# Side-chain swaps in a nanobody against a Pseudomonadota toxin

The target is a toxin from Pseudomonadota, or possibly one domain of it.

Target sequence: MLELLVRPRARRDLKEIWRYTVQQWGAAQADQYLYDLDREIQELLKFPELGTPYEHVRAGYRRLHVKRHLVFYRRDGQRLEIVRVLHDAMDVKSHL

Starting nanobody, numbered sequentially along the chain: EVQLVESGGGLVQAGGSLRLSCVASGISPGLLQMAWYRQPPGNERDWVATILFGLIDYADSVKGRFTVSRDNAKNTLYLQMNSLEPEDTATYYCWDDFREIWGQGTLVTVSS

Here is the predicted structure of the unmutated complex.
């Protein structure tokens, strides 16, 4: 089983997503949304190739589209590293 | 309002075990980023372990001795502490990272 690492920046991204979603739709919706993101991230431990390559911006990066967010990750040996979780409407190049 | 209440602390001899509980009350927080911290007497709070849903990470000083688990039906986070040492003596707190709230703490004293 791959070892999961969530970078500090990605942990902050997740907290910001939760906070924004609470502000817009309430705590129950925010909890469910984060749960759904976590489930898809857990699938990456089983299937690390599930996302699509994103090499033209950053070598070795892959991205997985989950609902309204993009999960950017890379594999480093037996470790799967979550680098960022960004809204799908963002200019990703300026935030990586 | 969400509140966190720890329990299960007490006095135990070195080599012993304790199981701590952190019960979340209010709206279900079972899908939250949670952590255990501890504060030794006269010192700052130290990180012990983090759980994000099913992902668990431990401080080096407790790896192999402590285990975190969660029961979503009871909105309860657990810390199983085995092979306790006097250095584990502290007040143990649970933390909800998204809501930024602490529990009240539960005292663990490990005697030599």
């Amino acid at each position: 089983m791959l070892e999961l690492l969530v970078r500090p920046r990605a942990r902050r991204d997740l907290k910001e997503i939760w906070r924004y979603t609470v502000q817009q739709w309430g705590a129950a919706q925010a909890d469910q949304y984060l749960y759904d993101l976590d489930r898809e991230i857990q699938e990456l431990l089983k299937f690390p190739e599930l996302g699509t390559p994103y090499e033209h911006v950053r070598a070795g990066y892959r991205r997985l589209h989950v609902k309204r967010h993009l999960v950017f990750y890379r594999r480093d040996g037996q470790r799967l590293e979550i680098v960022r979780v960004l809204h799908d409407a963002m200019d990703v190049k300026s935030h990586l | 309002e969400v509140q966190l209440v720890e329990s299960g602390g007490g006095l135990v001899q070195a080599g012993g075990s304790l199981r701590l509980s952190c019960v979340a009350s209010g709206i279900s927080p079972g899908l939250l980023q949670m952590a255990w911290y501890r504060q030794p007497p006269g010192n700052e709070r130290d990180w012990v372990a983090t759980i994000l849903f099913g992902l668990i990470d431990y401080a080096d000083s407790v790896k192999g001795r402590f285990t975190v688990s969660r029961d979503n039906a009871k909105n309860t986070l657990y810390l199983q502490m085995n092979s306790l040492e006097p250095e584990d003596t502290a007040t143990y707190y649970c933390w909800d990272d998204f809501r930024e709230i602490w529990g009240q703490g539960t005292l663990v004293t490990v005697s030599s």

Every structure here, and every gain, loss or lack of change in binding, is computed rather than measured.

## CDR2 at the target's strand, CDR1 at its helix

The first mutant is L55S, in CDR2, and predicted binding is improved. Leu55 only rests against target Leu4, whereas serine keeps that contact and hydrogen bonds to the Leu4 backbone. Binder Phe53 also reaches target Leu37, and framework Arg70 gains a salt bridge to target Asp38. A small polar side chain probably suits the strand's accessible backbone. This mutant becomes the running best.

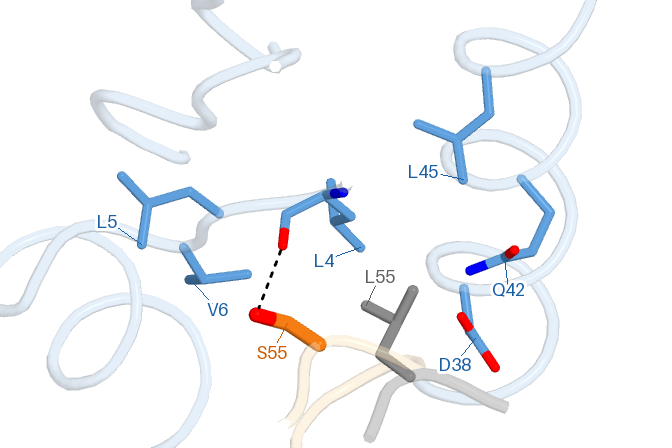
L55S is shown near target Leu4, Leu5 and Val6, with the old side chain gray, the new one orange and target residues blue. Dashes in these pictures mark polar contacts in a single prediction; some don't hold up in repeat predictions, and the text doesn't count them.

P29S, in CDR1, is predicted to be roughly neutral. Pro29 lies against target Asp31, Gln32 and Tyr35, and serine keeps only Asp31. Binder Leu32 and Phe53 also lose some packing, while Phe98 picks up target Leu14. The proline's wider footprint seems dispensable, but the swap is not carried forward.

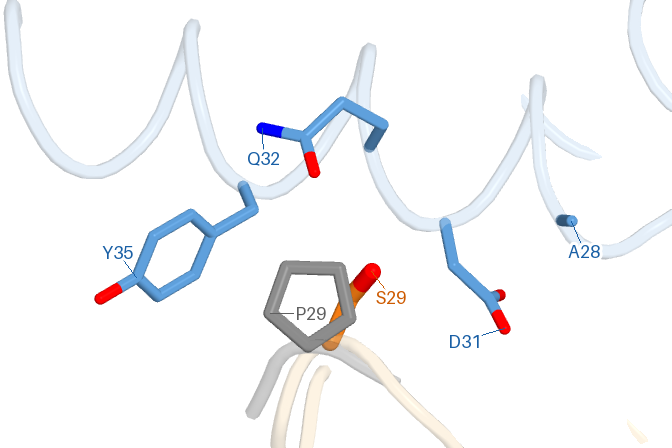
P29S is shown beside target Asp31, Gln32 and Tyr35.

With Q33R+F53E, predicted binding is sharply reduced. CDR1 position 33 has no stable target contact as either residue. In CDR2, Phe53 nestles among target Leu14, Leu34, Leu37, Asp38 and Ile41. Glutamate instead bonds to the backbone of target Val6 and pairs with Arg11, and the binder shifts position. The new polar contacts probably cannot replace the hydrophobic packing, though the two swaps are not tested separately.

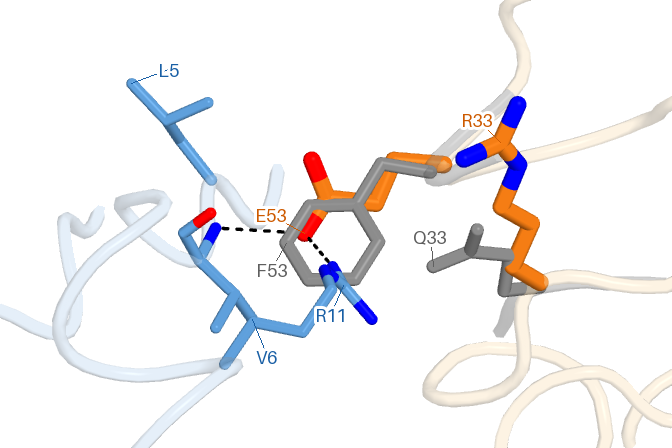
Q33R+F53E is shown near target Leu5, Val6 and Arg11, with the old binder laid onto the new pose.

## The CDR3 and CDR2 loops

F98L, in CDR3, leaves predicted binding essentially unchanged. Leucine touches the same target residues as phenylalanine, namely Lys15, Trp18 and Leu34, although binder Leu32 loses contact with target Tyr35. This patch appears to accept a large hydrophobic side chain without an aromatic ring. The running best keeps Phe98.

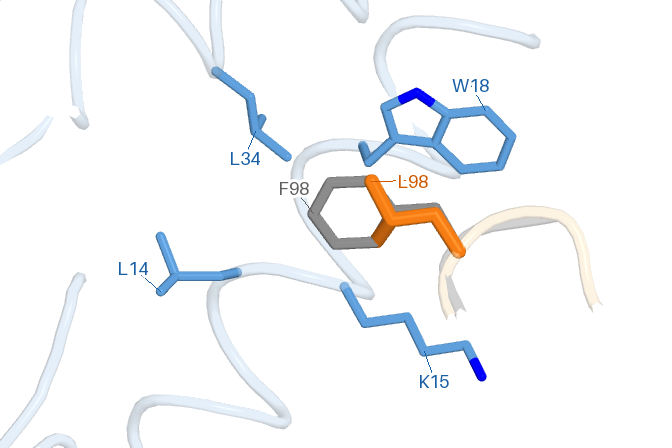
F98L is shown among target Leu14, Lys15, Trp18 and Leu34.

The CDR2 swap I56T is predicted to be beneficial. Neither residue holds a steady contact with the target, so the effect looks indirect. Neighbouring Ser55 now lies against target Leu5 and Val6 and hydrogen bonds to the Val6 backbone, while binder Leu32 and Glu100 give up some packing. Threonine may help the loop settle along the strand. It joins Ser55 in the running best.

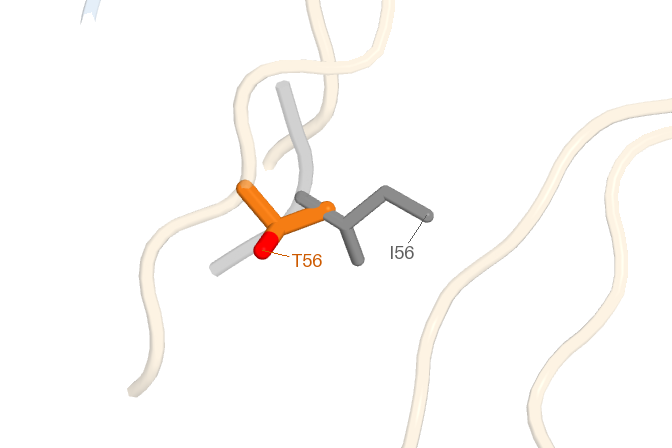
I56T is shown with no target residue close enough to be drawn.

S55L restores the starting residue, and predicted binding is greatly reduced. The hydrogen bonds to the backbone of target Leu4 and Val6 disappear, leaving only packing against Leu4. Binder Pro29 and Phe53 also lose contacts. Leucine has no hydroxyl to offer the strand, which is the likely cause.

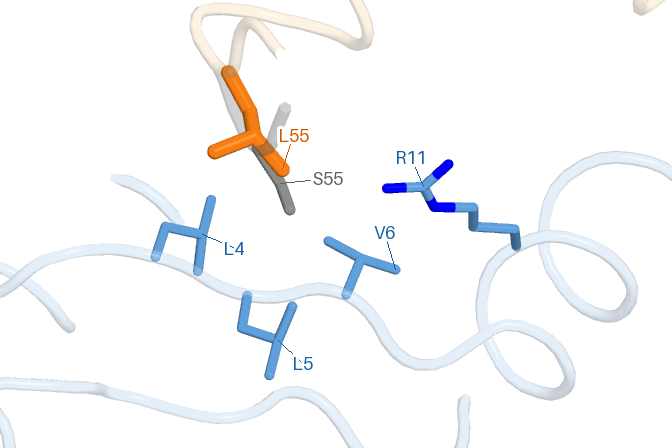
S55L is shown beside target Leu4, Leu5 and Val6.

S55L+R99L is predicted to be strongly deleterious. In the running best, Ser55 bonds to the target's strand, and CDR3 Arg99 leans on target Trp18 while forming a salt bridge with Asp31. The mutant cannot be placed reliably on the target, so its contacts are unknown. Because S55L is already very costly alone, the share due to R99L remains open.

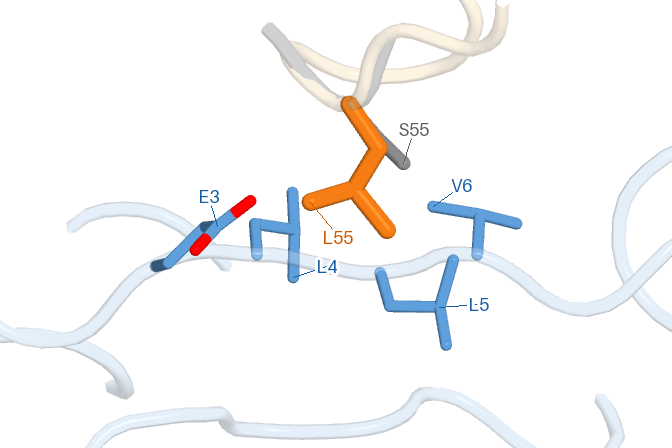
S55L is shown near target Leu4, Leu5 and Val6, with the mutant laid onto the earlier design's pose.

Predicted binding is reduced for F53L. Of the five target residues that surround the phenyl ring, leucine keeps only Asp38, and the backbone hydrogen bond to target Gln42 is gone. Binder Ser55 also loses its bond to target Val6. Hydrophobicity alone seems insufficient here, as leucine probably lacks the size and shape to fill the pocket. Phe53 stays.

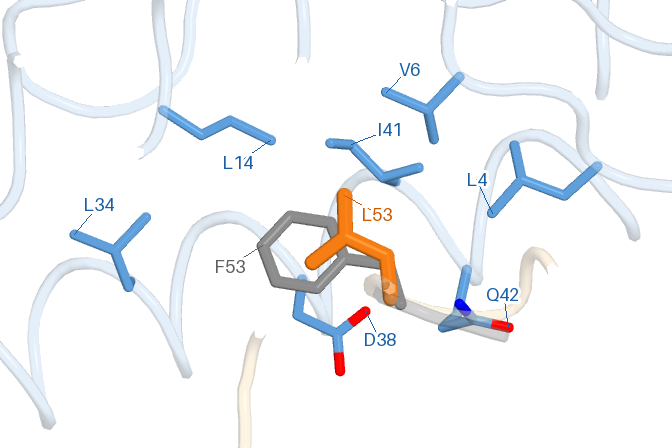
F53L is shown among target Leu14, Leu34, Asp38, Ile41 and Gln42.

## The loops across the target's helices and strand

L31I+Q33N changes two CDR1 residues, and predicted binding is improved. Ile31 just grazes target Asp38, where Leu31 had no steady contact, and Asn33 drops the faint contact that Gln33 had with target Arg11. Between them, binder Leu32 regains target Tyr35 and Asp38, while Ser55 and Phe98 each lose a packing contact. These small changes do not clearly explain the gain, and neither swap can be credited alone. Both enter the running best.

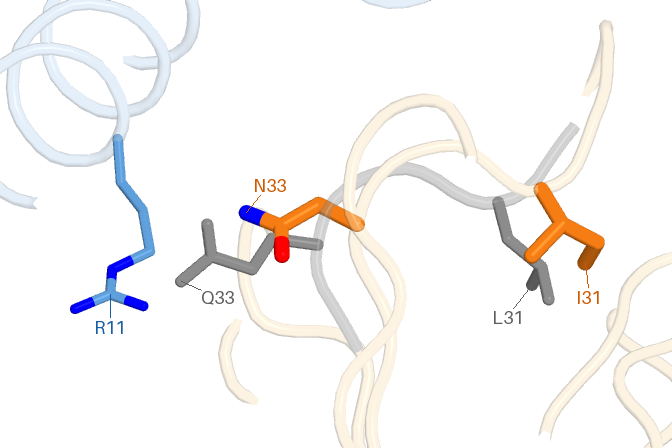
L31I+Q33N is shown with target Arg11.

For L52M+D97M, predicted binding is strongly reduced. CDR2 Leu52 touches target Val6, Arg11 and Leu14, and methionine loses Val6. CDR3 Asp97 holds target Lys15 through packing, a salt bridge and a backbone hydrogen bond, of which methionine retains only the last. Losing the charge pair is a plausible cause, but either swap may contribute.

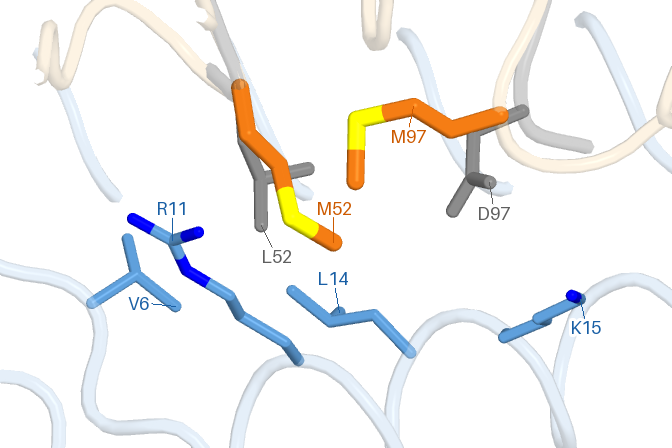
L52M+D97M is shown near target Val6, Arg11, Leu14 and Lys15.

L32Y+E100D is predicted to be deleterious. In CDR1, Tyr32 keeps target Leu34 and Tyr35 but trades Asp38 for Asp31, bonding to its backbone. In CDR3, Glu100 forms salt bridges with target Lys15 and Arg19, and aspartate makes neither. Binder Asp97 also loses its backbone bond to Lys15. The shorter acid probably cannot reach these basic residues, although a cost from the tyrosine cannot be excluded.

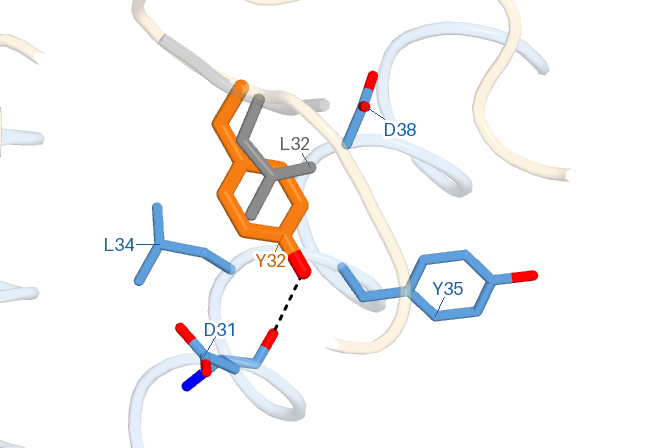
L32Y is shown against target Asp31, Leu34, Tyr35 and Asp38.

S55L, now made alongside Ile31 and Asn33, is predicted to be highly deleterious. Leucine touches target Leu4 and Val6 but lacks serine's hydrogen bond to the Leu4 backbone. No contacts change elsewhere, which suggests that this bond, or serine's small size, is worth more than the added packing.

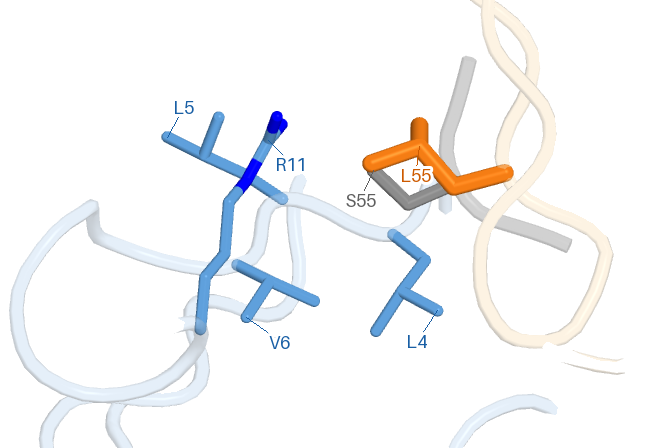
S55L is shown with target Leu4, Leu5, Val6 and Arg11.

With S28Y+D97W, predicted binding is greatly reduced. CDR1 position 28 stays peripheral, with serine brushing target Asp31 and tyrosine brushing Gln32 as well. Trp97 keeps the backbone hydrogen bond to target Lys15 but loses the salt bridge and packing. The missing charge is the clearest change, though it may not explain the whole drop.

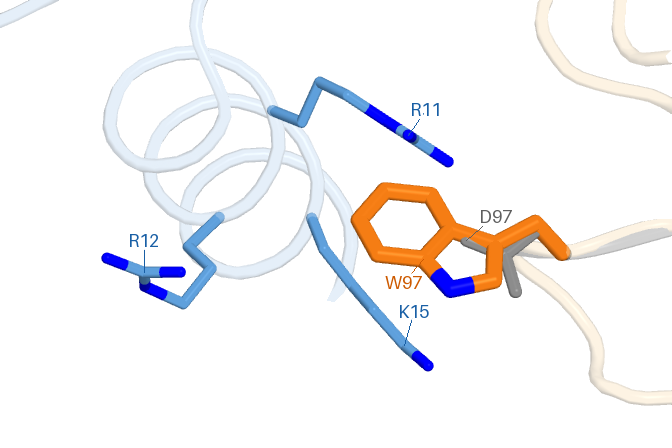
D97W is shown near target Arg11, Arg12 and Lys15.

The mutant S28T+F98V is predicted to be strongly deleterious. Thr28 only skims target Asp31 and Gln32. Val98 still meets target Trp18 but no longer reaches Lys15 or Leu34. Since leucine at this position keeps all three and is about neutral, valine is probably too short, though its effect is not isolated from S28T.

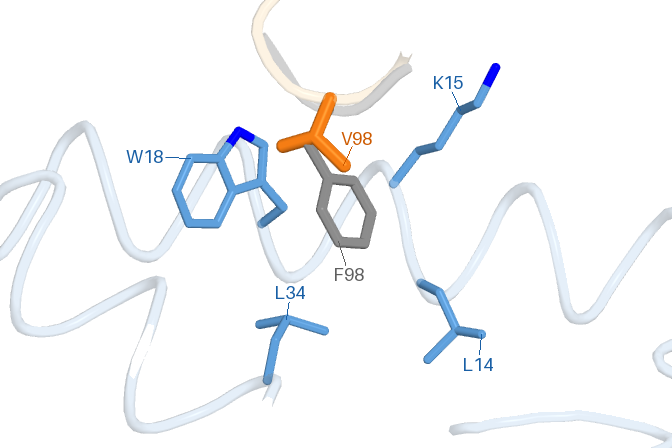
F98V is shown among target Leu14, Lys15, Trp18 and Leu34.

L52I+F53T alters adjacent CDR2 residues, and predicted binding is reduced. Ile52 keeps target Val6 and Arg11 but loses Leu14. Thr53 retains target Asp38 and the backbone bond to Gln42, yet leaves all four hydrophobic partners of the phenyl ring. Binder Ser55 regains target Leu5. As with F53L, an underfilled pocket is a likely reason, and here both swaps could add to it.

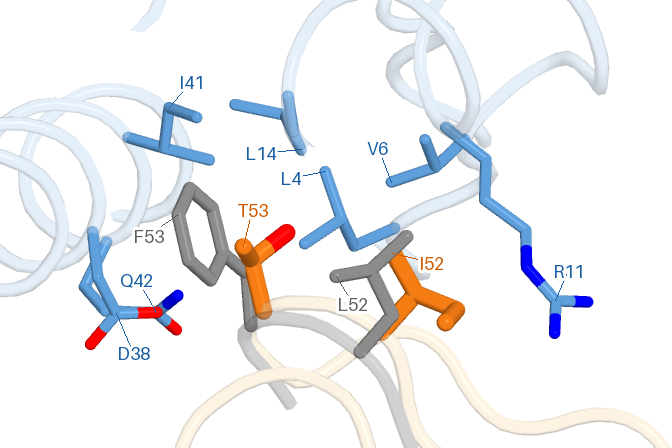
L52I+F53T is shown near target Val6, Arg11, Leu14, Asp38 and Gln42.

D97W on its own is predicted to be deleterious. Tryptophan lies against target Arg11 and Lys15 and preserves the backbone bond, but it cannot form the salt bridge. In CDR1, Leu32 loses its contacts as Ile31 takes over target Tyr35 and Asp38. Every mutant lacking Asp97 fares worse, consistent with a need for its charge. The larger drop for S28Y+D97W suggests that Tyr28 adds a cost in that pairing.

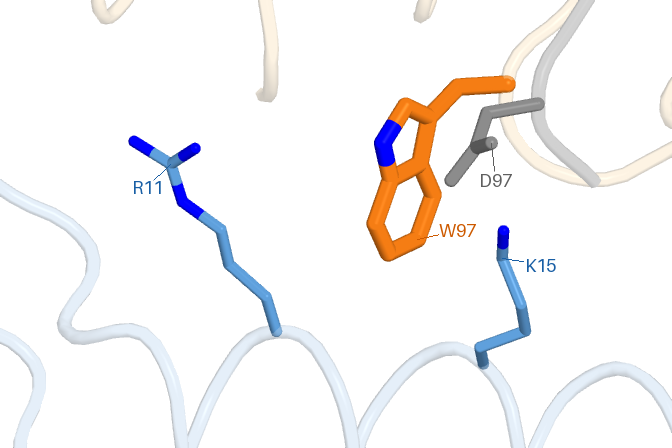
D97W is shown beside target Arg11 and Lys15.

## CDR1 and the hydrophobic centre

P29S, made on the present running best, leaves predicted binding about unchanged. Serine maintains the contacts with target Asp31 and Tyr35 and loses only Gln32. With the same result in two backgrounds, the proline ring appears unnecessary at this spot. The swap is not adopted.

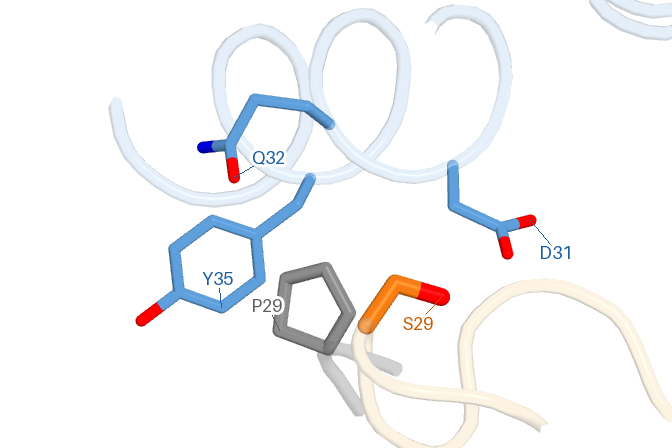
P29S is shown against target Asp31, Gln32 and Tyr35.

Predicted binding is severely reduced for F53T+F98K. The two binder phenylalanines normally cover hydrophobic surface on both target helices, sharing Leu34. No trustworthy arrangement of the mutant complex emerges, so there are no new contacts to compare. Threonine probably underfills the pocket, and lysine would bring a positive charge near target Lys15, but their effects cannot be separated.

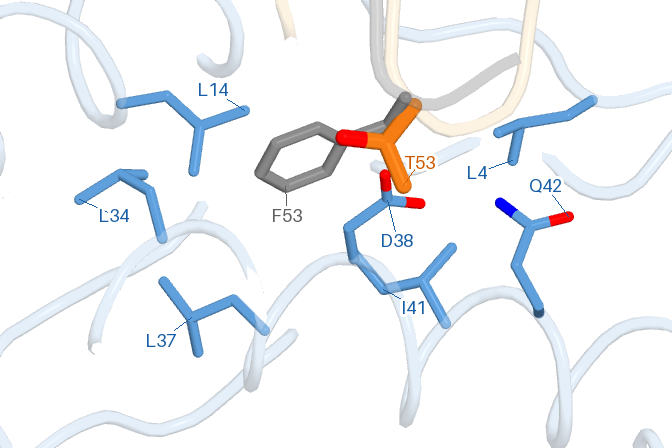
F53T is shown among target Leu14, Leu34, Leu37 and Ile41, with the mutant laid onto the earlier design's pose.

L32N, in CDR1, is predicted to be close to neutral. Leu32 touches target Leu34, Tyr35 and Asp38, whereas asparagine keeps only Asp38, and binder Pro29 loses target Asp31. This stretch of CDR1 packing apparently contributes little. The running best retains Leu32.

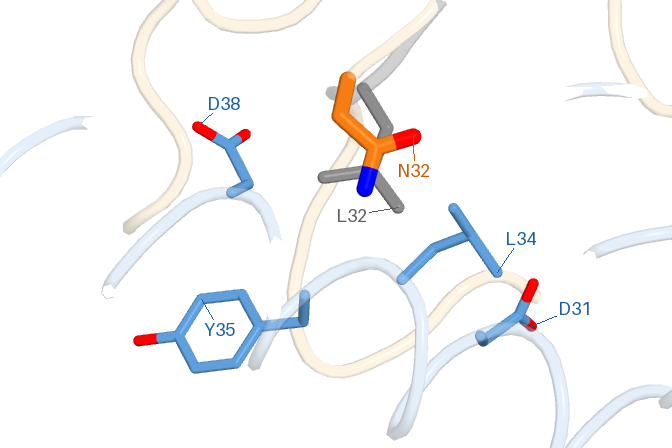
L32N is shown beside target Leu34, Tyr35 and Asp38.

## The whole interface

The overall best design carries L31I+Q33N+L55S+I56T. Its predicted binding is greatly improved over the start, and its interface is modelled with confidence.

Final sequence: EVQLVESGGGLVQAGGSLRLSCVASGISPGILNMAWYRQPPGNERDWVATILFGSTDYADSVKGRFTVSRDNAKNTLYLQMNSLEPEDTATYYCWDDFREIWGQGTLVTVSS

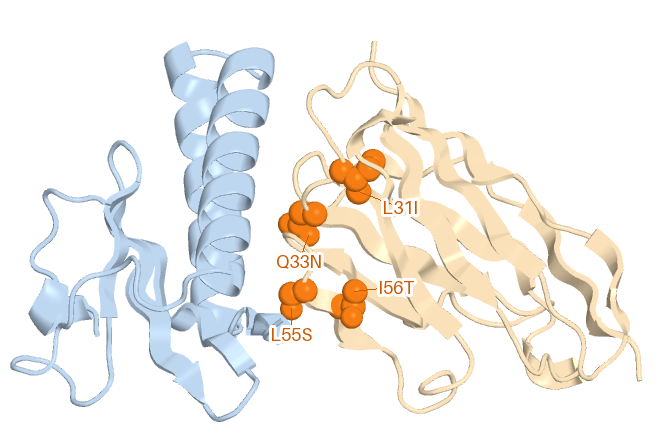
The whole final complex is shown with the target pale blue, the binder pale orange and the side chains that differ from the start as orange spheres.

The predictions favor a binder with two large hydrophobic anchors. Phenylalanine is preferred at position 53, where it fills the pocket lined by target Leu14, Leu34, Leu37 and Ile41, with binder Leu52 packing alongside. At position 98, either phenylalanine or leucine spans target Lys15, Trp18 and Leu34.

At the target's strand, they favor serine at binder position 55, bonded to the backbone of target Leu4, with threonine beside it at 56. In CDR3, they favor complementary charges: Asp97 and Glu100 at target Lys15, with Glu100 also reaching Arg19. Binder Arg99 pairs with target Asp31, but of these three charges only Asp97 is tested alone. CDR1 is more tolerant, accepting serine at 29 or asparagine at 32, and the Ile31 and Asn33 pair helps despite making little contact.

The swaps to avoid, by these predictions, are leucine at 55, a smaller or charged residue at 53, and a hydrophobic replacement for Asp97. Valine or lysine at 98 and a shorter acid at 100 also look unfavorable, although that evidence comes only from double mutants.